# Design review: a nanobody against a DUF473 domain-containing protein

Target, a DUF473 domain-containing protein from Methanosarcinaceae: MEYIALTGIADSVIEILKKHELRTLEIRNPQNFFGVLGLNAGDSVLLTSTSLQDLTDGTSGLIAKVIQKEISVHSFVSSNDLYIEERETLSARIQLECRHMARVRSVISNEIGKPVRVDARDISCYEAR

Starting nanobody, numbered sequentially: DVQLVESGGGLVQAGGSLGLSCAASGTTYTDTTMGWYRQAPGKQREMVATSTSGLITNYADSAKGRFTISRDNAKNTVYLQMNSLKPEDTAVYYCNYKAEINDDLALWYWGQGTQVTVSS

This is the structural model for those sequences.
């Protein structure tokens, strides 16, 4: 099955999601943010602790259903005697319901600024060990 | 894992006051933000007030001057004192606990909510 992949998700967070079926994550990583932009409520997403650089065939991931998402844009202005700087920061909150594990068969796309997409086979929690 | 216990809330006359509290347990996170969000029927959940573990506060415009957030880090407990309450403050108030994992990721935990009703 094809999934959008969120990469570099801390192992501790993956374990929490596995134990407590429903959790809200705030995603600030720009590459993962583009992944969240490609998701809608009801979609499934793959989460892995593996970095984008190391993502390959055999990578394990958690499959979660997107229950809801919210996109935030924060603008702030900083200044000093020399200049004024305006910055925008982007974050997404996604509420996730744990479904099962999967194992990556191939990386379909990994372009910077676009969702990471993988083909993965669904596995049981025992197979993920 | 993090569990949140909310208390306070209830029915109050316009112009009255209420205090809310929320205690977090089951956590060893050190970089956290606790606060209060509210949701009225048919509306989106909105931030009311937050306090970082460094005791930096942030208030929604609707809360400034009327509401005061405070935090006891030793008890992992956040308090919201609400004064000069108005009927438009009627909502379910949710405790929020945000744990910073790293620069790219945070976990959000929600309480079950407590009803605040302000009658005219």
């Amino acid at each position: 099955m094809e999934y959008i992949a969120l990469t570099g998700i801390a192992d501790s967070v993956i374990e929490i999601l596995k134990k407590h079926e429903l959790r809200t994550l705030e995603i600030r990583n720009p590459q993962n943010f583009f992944g969240v932009l490609g998701l809608n409520a009801g979609d499934s997403v793959l989460l892995t602790s593996t970095s984008l650089q190391d993502l390959t065939d055999g990578t394990s991931g958690l499959i979660a259903k997107v229950i809801q998402k919210e996109i935030s844009v924060h603008s702030f202005v900083s200044s000093n005697d020399l200049y004024i700087e305006e910055r925008e920061t982007l974050s997404a909150r996604i509420q996730l319901e744990c479904r099962h594990m999967a194992r990556v068969r191939s990386v379909i796309s990994n372009e910077i600024g676009k969702p990471v997409r993988v083909d993965a086979r669904d596995i049981s929690c025992y197979e993920a060990r | 894992d993090v569990q949140l216990v909310e208390s306070g809330g209830g029915l109050v006359q316009a112009g009255g006051s209420l205090g809310l509290s929320c205690a977090a347990s089951g956590t060893t996170y050190t970089d956290t933000t606790m606060g209060w969000y509210r949701q009225a029927p048919g509306k989106q959940r909105e931030m009311v007030a937050t306090s970082t573990s460094g005791l930096i506060t942030n208030y929604a415009d609707s809360a400034k001057g009327r509401f005061t957030i405070s935090r006891d880090n030793a008890k992992n407990t956040v308090y919201l004192q609400m004064n000069s309450l108005k009927p438009e403050d009627t909502a379910v108030y949710y405790c929020n606990y945000k744990a910073e994992i790293n620069d790219d990721l945070a976990l959000w935990y929600w309480g079950q909510g407590t009803q605040v009703t302000v009658s005219s």

All structures and effects on binding were computed predictions, not measurements.

## 1. Binder positions 106 and 108

The variant with alanine 106 to serine and tryptophan 108 to isoleucine was set against the starting design, and its predicted binding was superior. Both CDR3 positions kept their backbone pairing with the target strand at Glu26 and Thr24. Ser106 added a hydrogen bond to target Arg28, while Ile108 covered the same residues as tryptophan without its hydrogen bond to Glu26. Both mutations were carried forward, their separate contributions unknown.

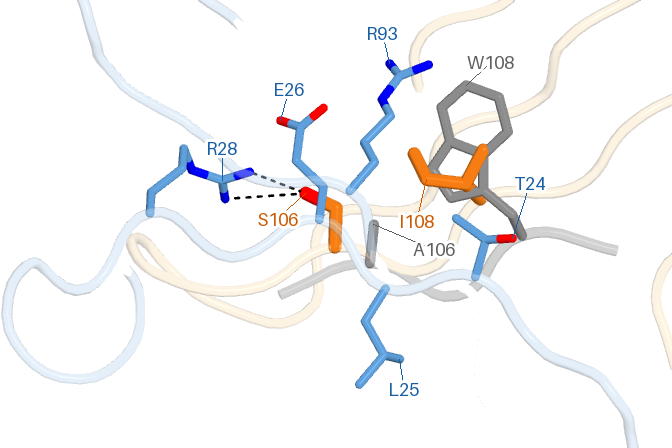
Alanine 106 to serine and tryptophan 108 to isoleucine near target Thr24, Glu26 and Arg28, with old side chains gray, new ones orange and target residues blue. Each close-up shows one of several predicted models, with close polar atoms joined by dashes; the description keeps to bonds found in a majority of the models.

## 2. Binder positions 31 and 54

With aspartate 31 to asparagine and glycine 54 to tyrosine, the binder was expected to bind more avidly than the current lead. Neither position had touched the target consistently. Now Asn31 in CDR1 hydrogen-bonded to the backbone of target Val77, and Tyr54 in CDR2 lay against Val77 and Ile84. Binder Thr52 also reached Val77, suggesting that this hydrophobic patch offered a second anchor. Both mutations were kept.

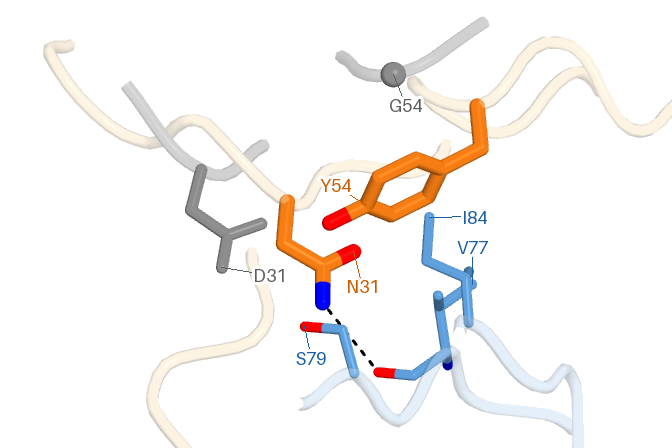
Aspartate 31 to asparagine and glycine 54 to tyrosine near target Val77 and Ile84.

## 3. Binder position 100

Glutamate 100 to tyrosine made for an essentially unchanged binder in the prediction. This CDR3 residue traded its salt bridge with target Arg28 for contact with Arg28, Phe76 and Val77 and a hydrogen bond to the Val77 backbone. Gains and losses apparently balanced, and the current lead stood.

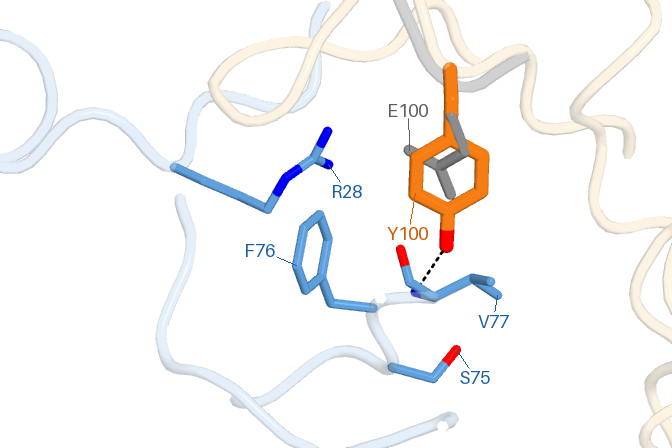
Glutamate 100 to tyrosine near target Arg28, Phe76 and Val77.

## 4. Binder position 54

Following tyrosine 54 to phenylalanine, the binder was predicted to bind more weakly. The ring lost steady contact with target Val77 and Ile84, and binder Thr52, Lys98 and Glu100 let go of the target's Ser75 to Val77 stretch. The loss seemed to reflect loosening across this patch, although no hydrogen bond from the tyrosine hydroxyl explained it.

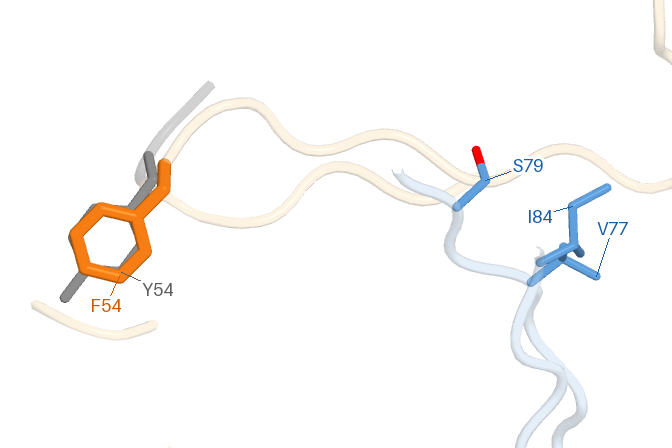
Tyrosine 54 to phenylalanine near target Val77 and Ile84.

## 5. Binder positions 29 and 31

Changing tyrosine 29 to valine and asparagine 31 to phenylalanine hurt predicted binding badly. CDR1 lost a glancing contact with target Ile16 and the hydrogen bond to Val77, which a phenylalanine side chain cannot make. Binder Thr52 and Tyr54 also left Val77. Either mutation could have been responsible.

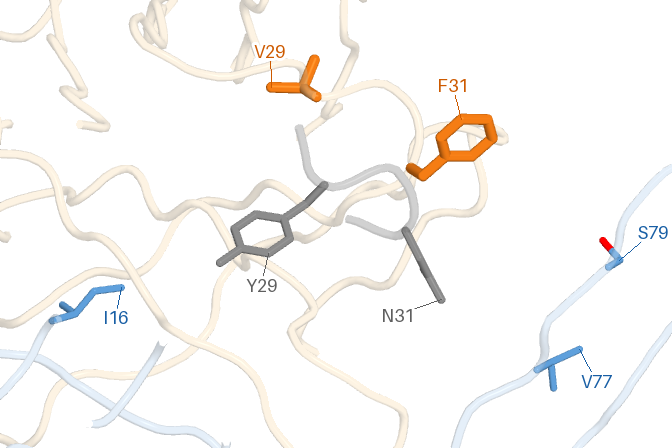
Tyrosine 29 to valine and asparagine 31 to phenylalanine near target Ile16 and Val77.

## 6. Binder positions 107 and 109

The variant with leucine 107 to methionine and tyrosine 109 to glutamate was compared with the current lead, and its computed binding was far inferior. In CDR3, Met107 exchanged target Val13 for Ile16, Arg23 and Leu25, and Glu109 formed a salt bridge with Arg23 where tyrosine had rested. Meanwhile CDR2 lost target Val77 and Ile84, which may have outweighed any local gain.

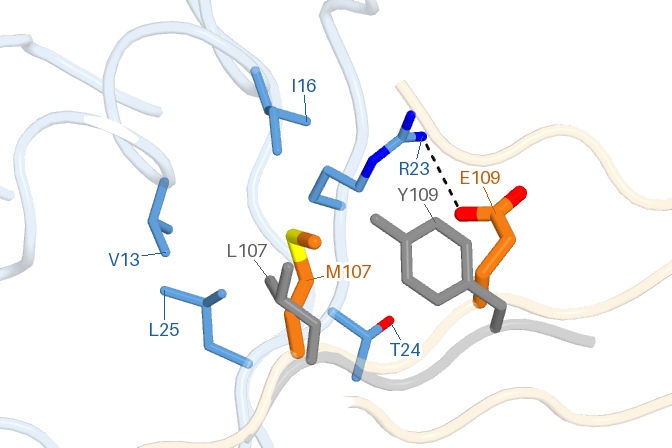
Leucine 107 to methionine and tyrosine 109 to glutamate near target Val13 and Arg23.

## 7. Binder positions 105 and 106

With leucine 105 to phenylalanine and serine 106 to lysine, the binder was expected to bind far less avidly. Leu105 had nestled against target Val13 and Leu25, and Ser106 had bonded to Arg28. The variant could not be placed reliably, so crowding by the ring and repulsion between lysine and Arg28 remained conjecture.

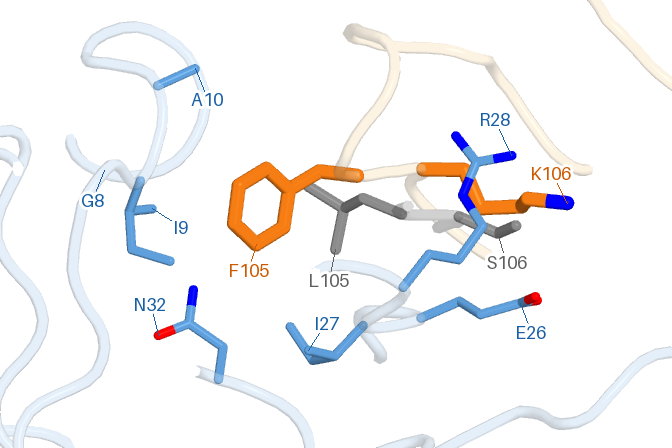
Leucine 105 to phenylalanine and serine 106 to lysine near target Ile9, Glu26 and Arg28.

## 8. Binder positions 100 and 106

Glutamate 100 to aspartate with serine 106 to threonine made for a much worse predicted binder. Both original side chains had engaged target Arg28. A shorter acid and a branched alcohol might have fitted poorly around it, but no dependable bound structure emerged to show this.

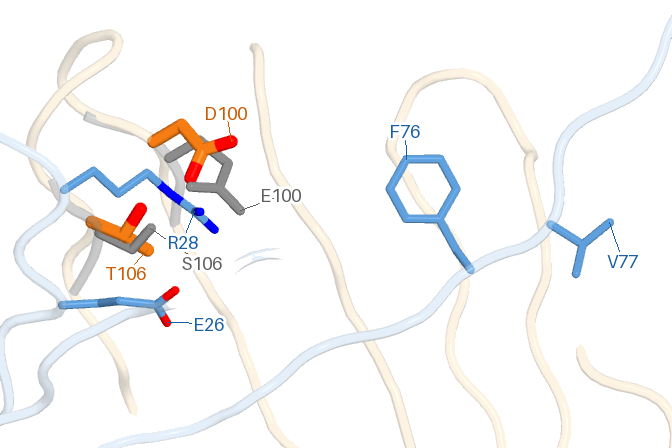
Glutamate 100 to aspartate and serine 106 to threonine near target Glu26 and Arg28.

## 9. Binder positions 29 and 101

Following tyrosine 29 to isoleucine and isoleucine 101 to leucine, modelled binding was far weaker. Tyr29 had brushed Ile16 on a target helix, where CDR3's Ile101 had met Val13. The new arrangement was uncertain, and these modest contacts did not explain so large a loss.

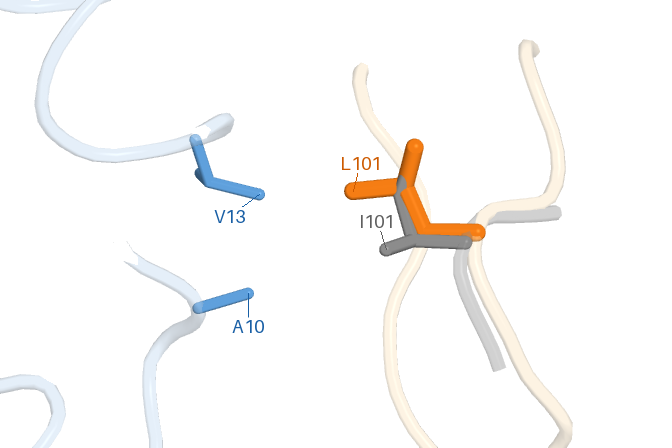
Isoleucine 101 to leucine near target Ala10 and Val13.

## 10. Binder positions 100 and 108

Changing glutamate 100 to tyrosine and isoleucine 108 to threonine severely hurt predicted binding and left the binder's placement unresolved. Since Tyr100 alone had been neutral, suspicion fell on Thr108 or the combination. A smaller, polar side chain may have covered target Thr24, Glu26 and Arg93 less well.

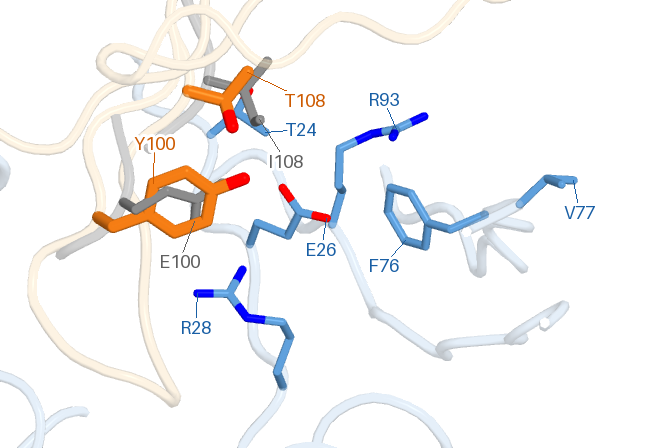
Glutamate 100 to tyrosine and isoleucine 108 to threonine near target Thr24, Arg28 and Arg93.

## 11. Binder positions 108 and 109

Set against the current lead, the variant with isoleucine 108 to threonine and tyrosine 109 to tryptophan was far inferior in predicted binding. No trustworthy complex showed whether tryptophan could replace tyrosine against target Arg23. Threonine at 108 again accompanied a large loss, though it was not tested alone.

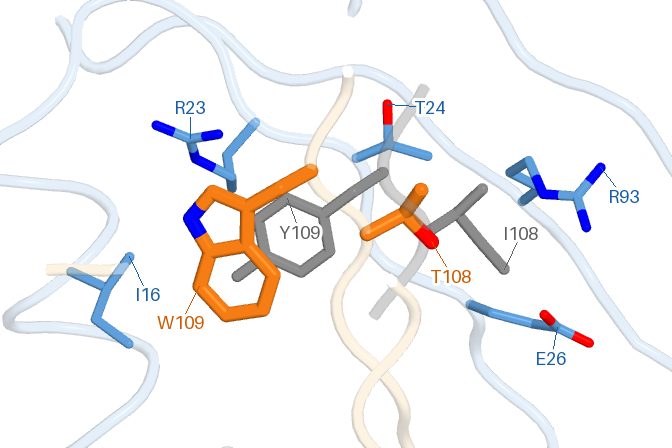
Isoleucine 108 to threonine and tyrosine 109 to tryptophan near target Arg23 and Thr24.

## 12. Binder positions 54 and 108

With tyrosine 54 to phenylalanine and isoleucine 108 to leucine, the binder was expected to bind much as before. Leu108 reproduced isoleucine's contacts, and this time Phe54 lay against target Val77, Ser79 and Ile84. The tyrosine hydroxyl therefore looked dispensable in this setting, though the contacts did not reveal why. Neither mutation was adopted.

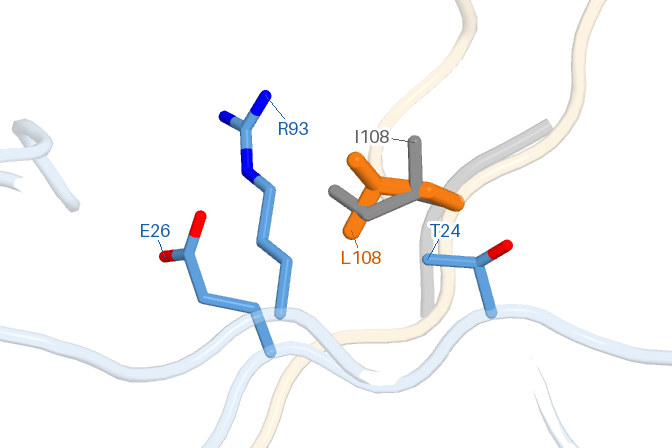
Isoleucine 108 to leucine near target Thr24, Glu26 and Arg93.

## 13. Binder positions 98 and 100

Lysine 98 to tyrosine with glutamate 100 to aspartate made for a far worse binder in the prediction. Tyr98 removed a positive CDR3 charge near target Arg28 and Arg93 and hydrogen-bonded to Glu26 and Arg28, but gave up the Glu26 salt bridge and the bond to the Ser75 backbone. Asp100 still paired with Arg28, so the shorter acid could reach it. CDR2 lost target Val77 and Ile84, which probably contributed.

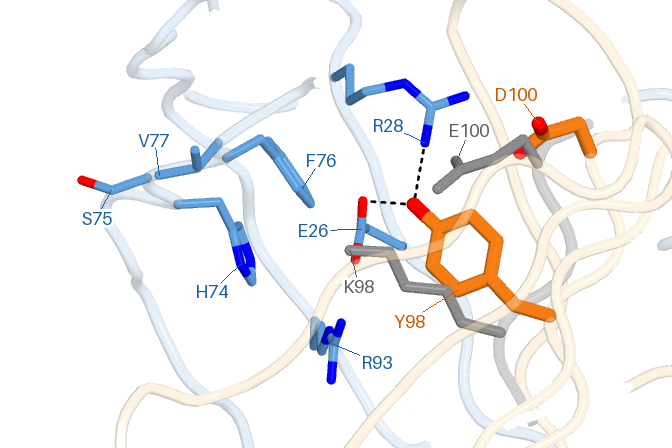
Lysine 98 to tyrosine and glutamate 100 to aspartate near target Glu26, Arg28 and Ser75.

## 14. Binder positions 106 and 108

Following serine 106 to phenylalanine and isoleucine 108 to valine, the binder was predicted to bind much more weakly. Backbone pairing survived, but Phe106 leaned on target Glu26 and Arg28 without serine's side-chain hydrogen bond, and Val108 fell short of Arg93. The binder shifted, perhaps to accommodate the ring, and CDR2 came away from target Val77 and Ile84.

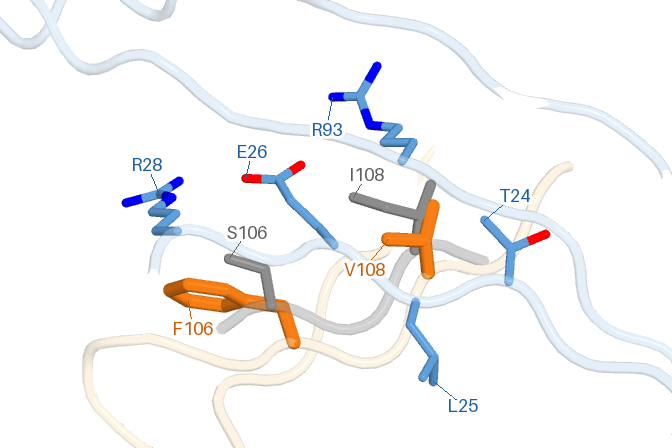
Serine 106 to phenylalanine and isoleucine 108 to valine near target Glu26, Arg28 and Arg93.

## 15. Binder position 52

The threonine 52 to serine change helped predicted binding. Ser52 only grazed target Val77, but its CDR2 neighbours gained: Tyr54 reached target Ser79, Ile56 met Val77, and Asn58 hydrogen-bonded to Glu86. Removing a methyl group may have let the loop settle closer. The mutation was kept.

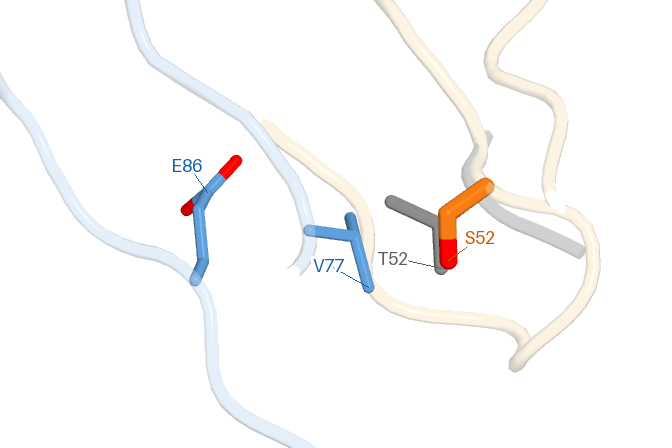
Threonine 52 to serine near target Val77 and Glu86.

## The final design and what the target wanted

Variant 15 was the best design overall: DVQLVESGGGLVQAGGSLGLSCAASGTTYTNTTMGWYRQAPGKQREMVATSSSYLITNYADSAKGRFTISRDNAKNTVYLQMNSLKPEDTAVYYCNYKAEINDDLSLIYWGQGTQVTVSS

It carried Asn31, Ser52, Tyr54, Ser106 and Ile108. Its interface was modelled with confidence, and its predicted binding was far better than the starting design's.

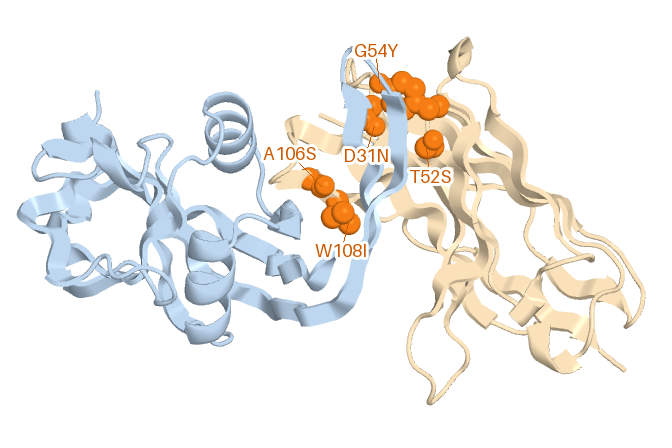
The final complex, with the target pale blue, the binder pale orange and side chains that differ from the start as orange spheres.

The predictions favored a CDR3 whose backbone at 104, 106 and 108 paired with target Arg28, Glu26 and Thr24. Along it, they preferred a small hydrogen-bonding serine at 106 and isoleucine or leucine at 108. Aliphatic residues at 101, 105 and 107 covered target Val13, and Tyr109 lay against Arg23. Binder Lys98, Glu100 and framework Asp1 complemented the charges of target Glu26, Arg28 and Arg23, although tyrosine also served at 100.

They also favored a second anchor around target Val77 and Ile84, with a hydrogen-bonding side chain at binder position 31, a small residue at 52 and an aromatic ring at 54, most dependably tyrosine.

The choices to avoid were threonine at 108, anything larger than serine among those tried at 106, aspartate at 100, and aliphatic replacements for Tyr29, although each was tested only alongside another mutation. Every variant with weaker predicted binding and an interpretable structure had lost CDR2 contact with target Val77, so new contacts elsewhere appeared worthwhile only while that anchor held.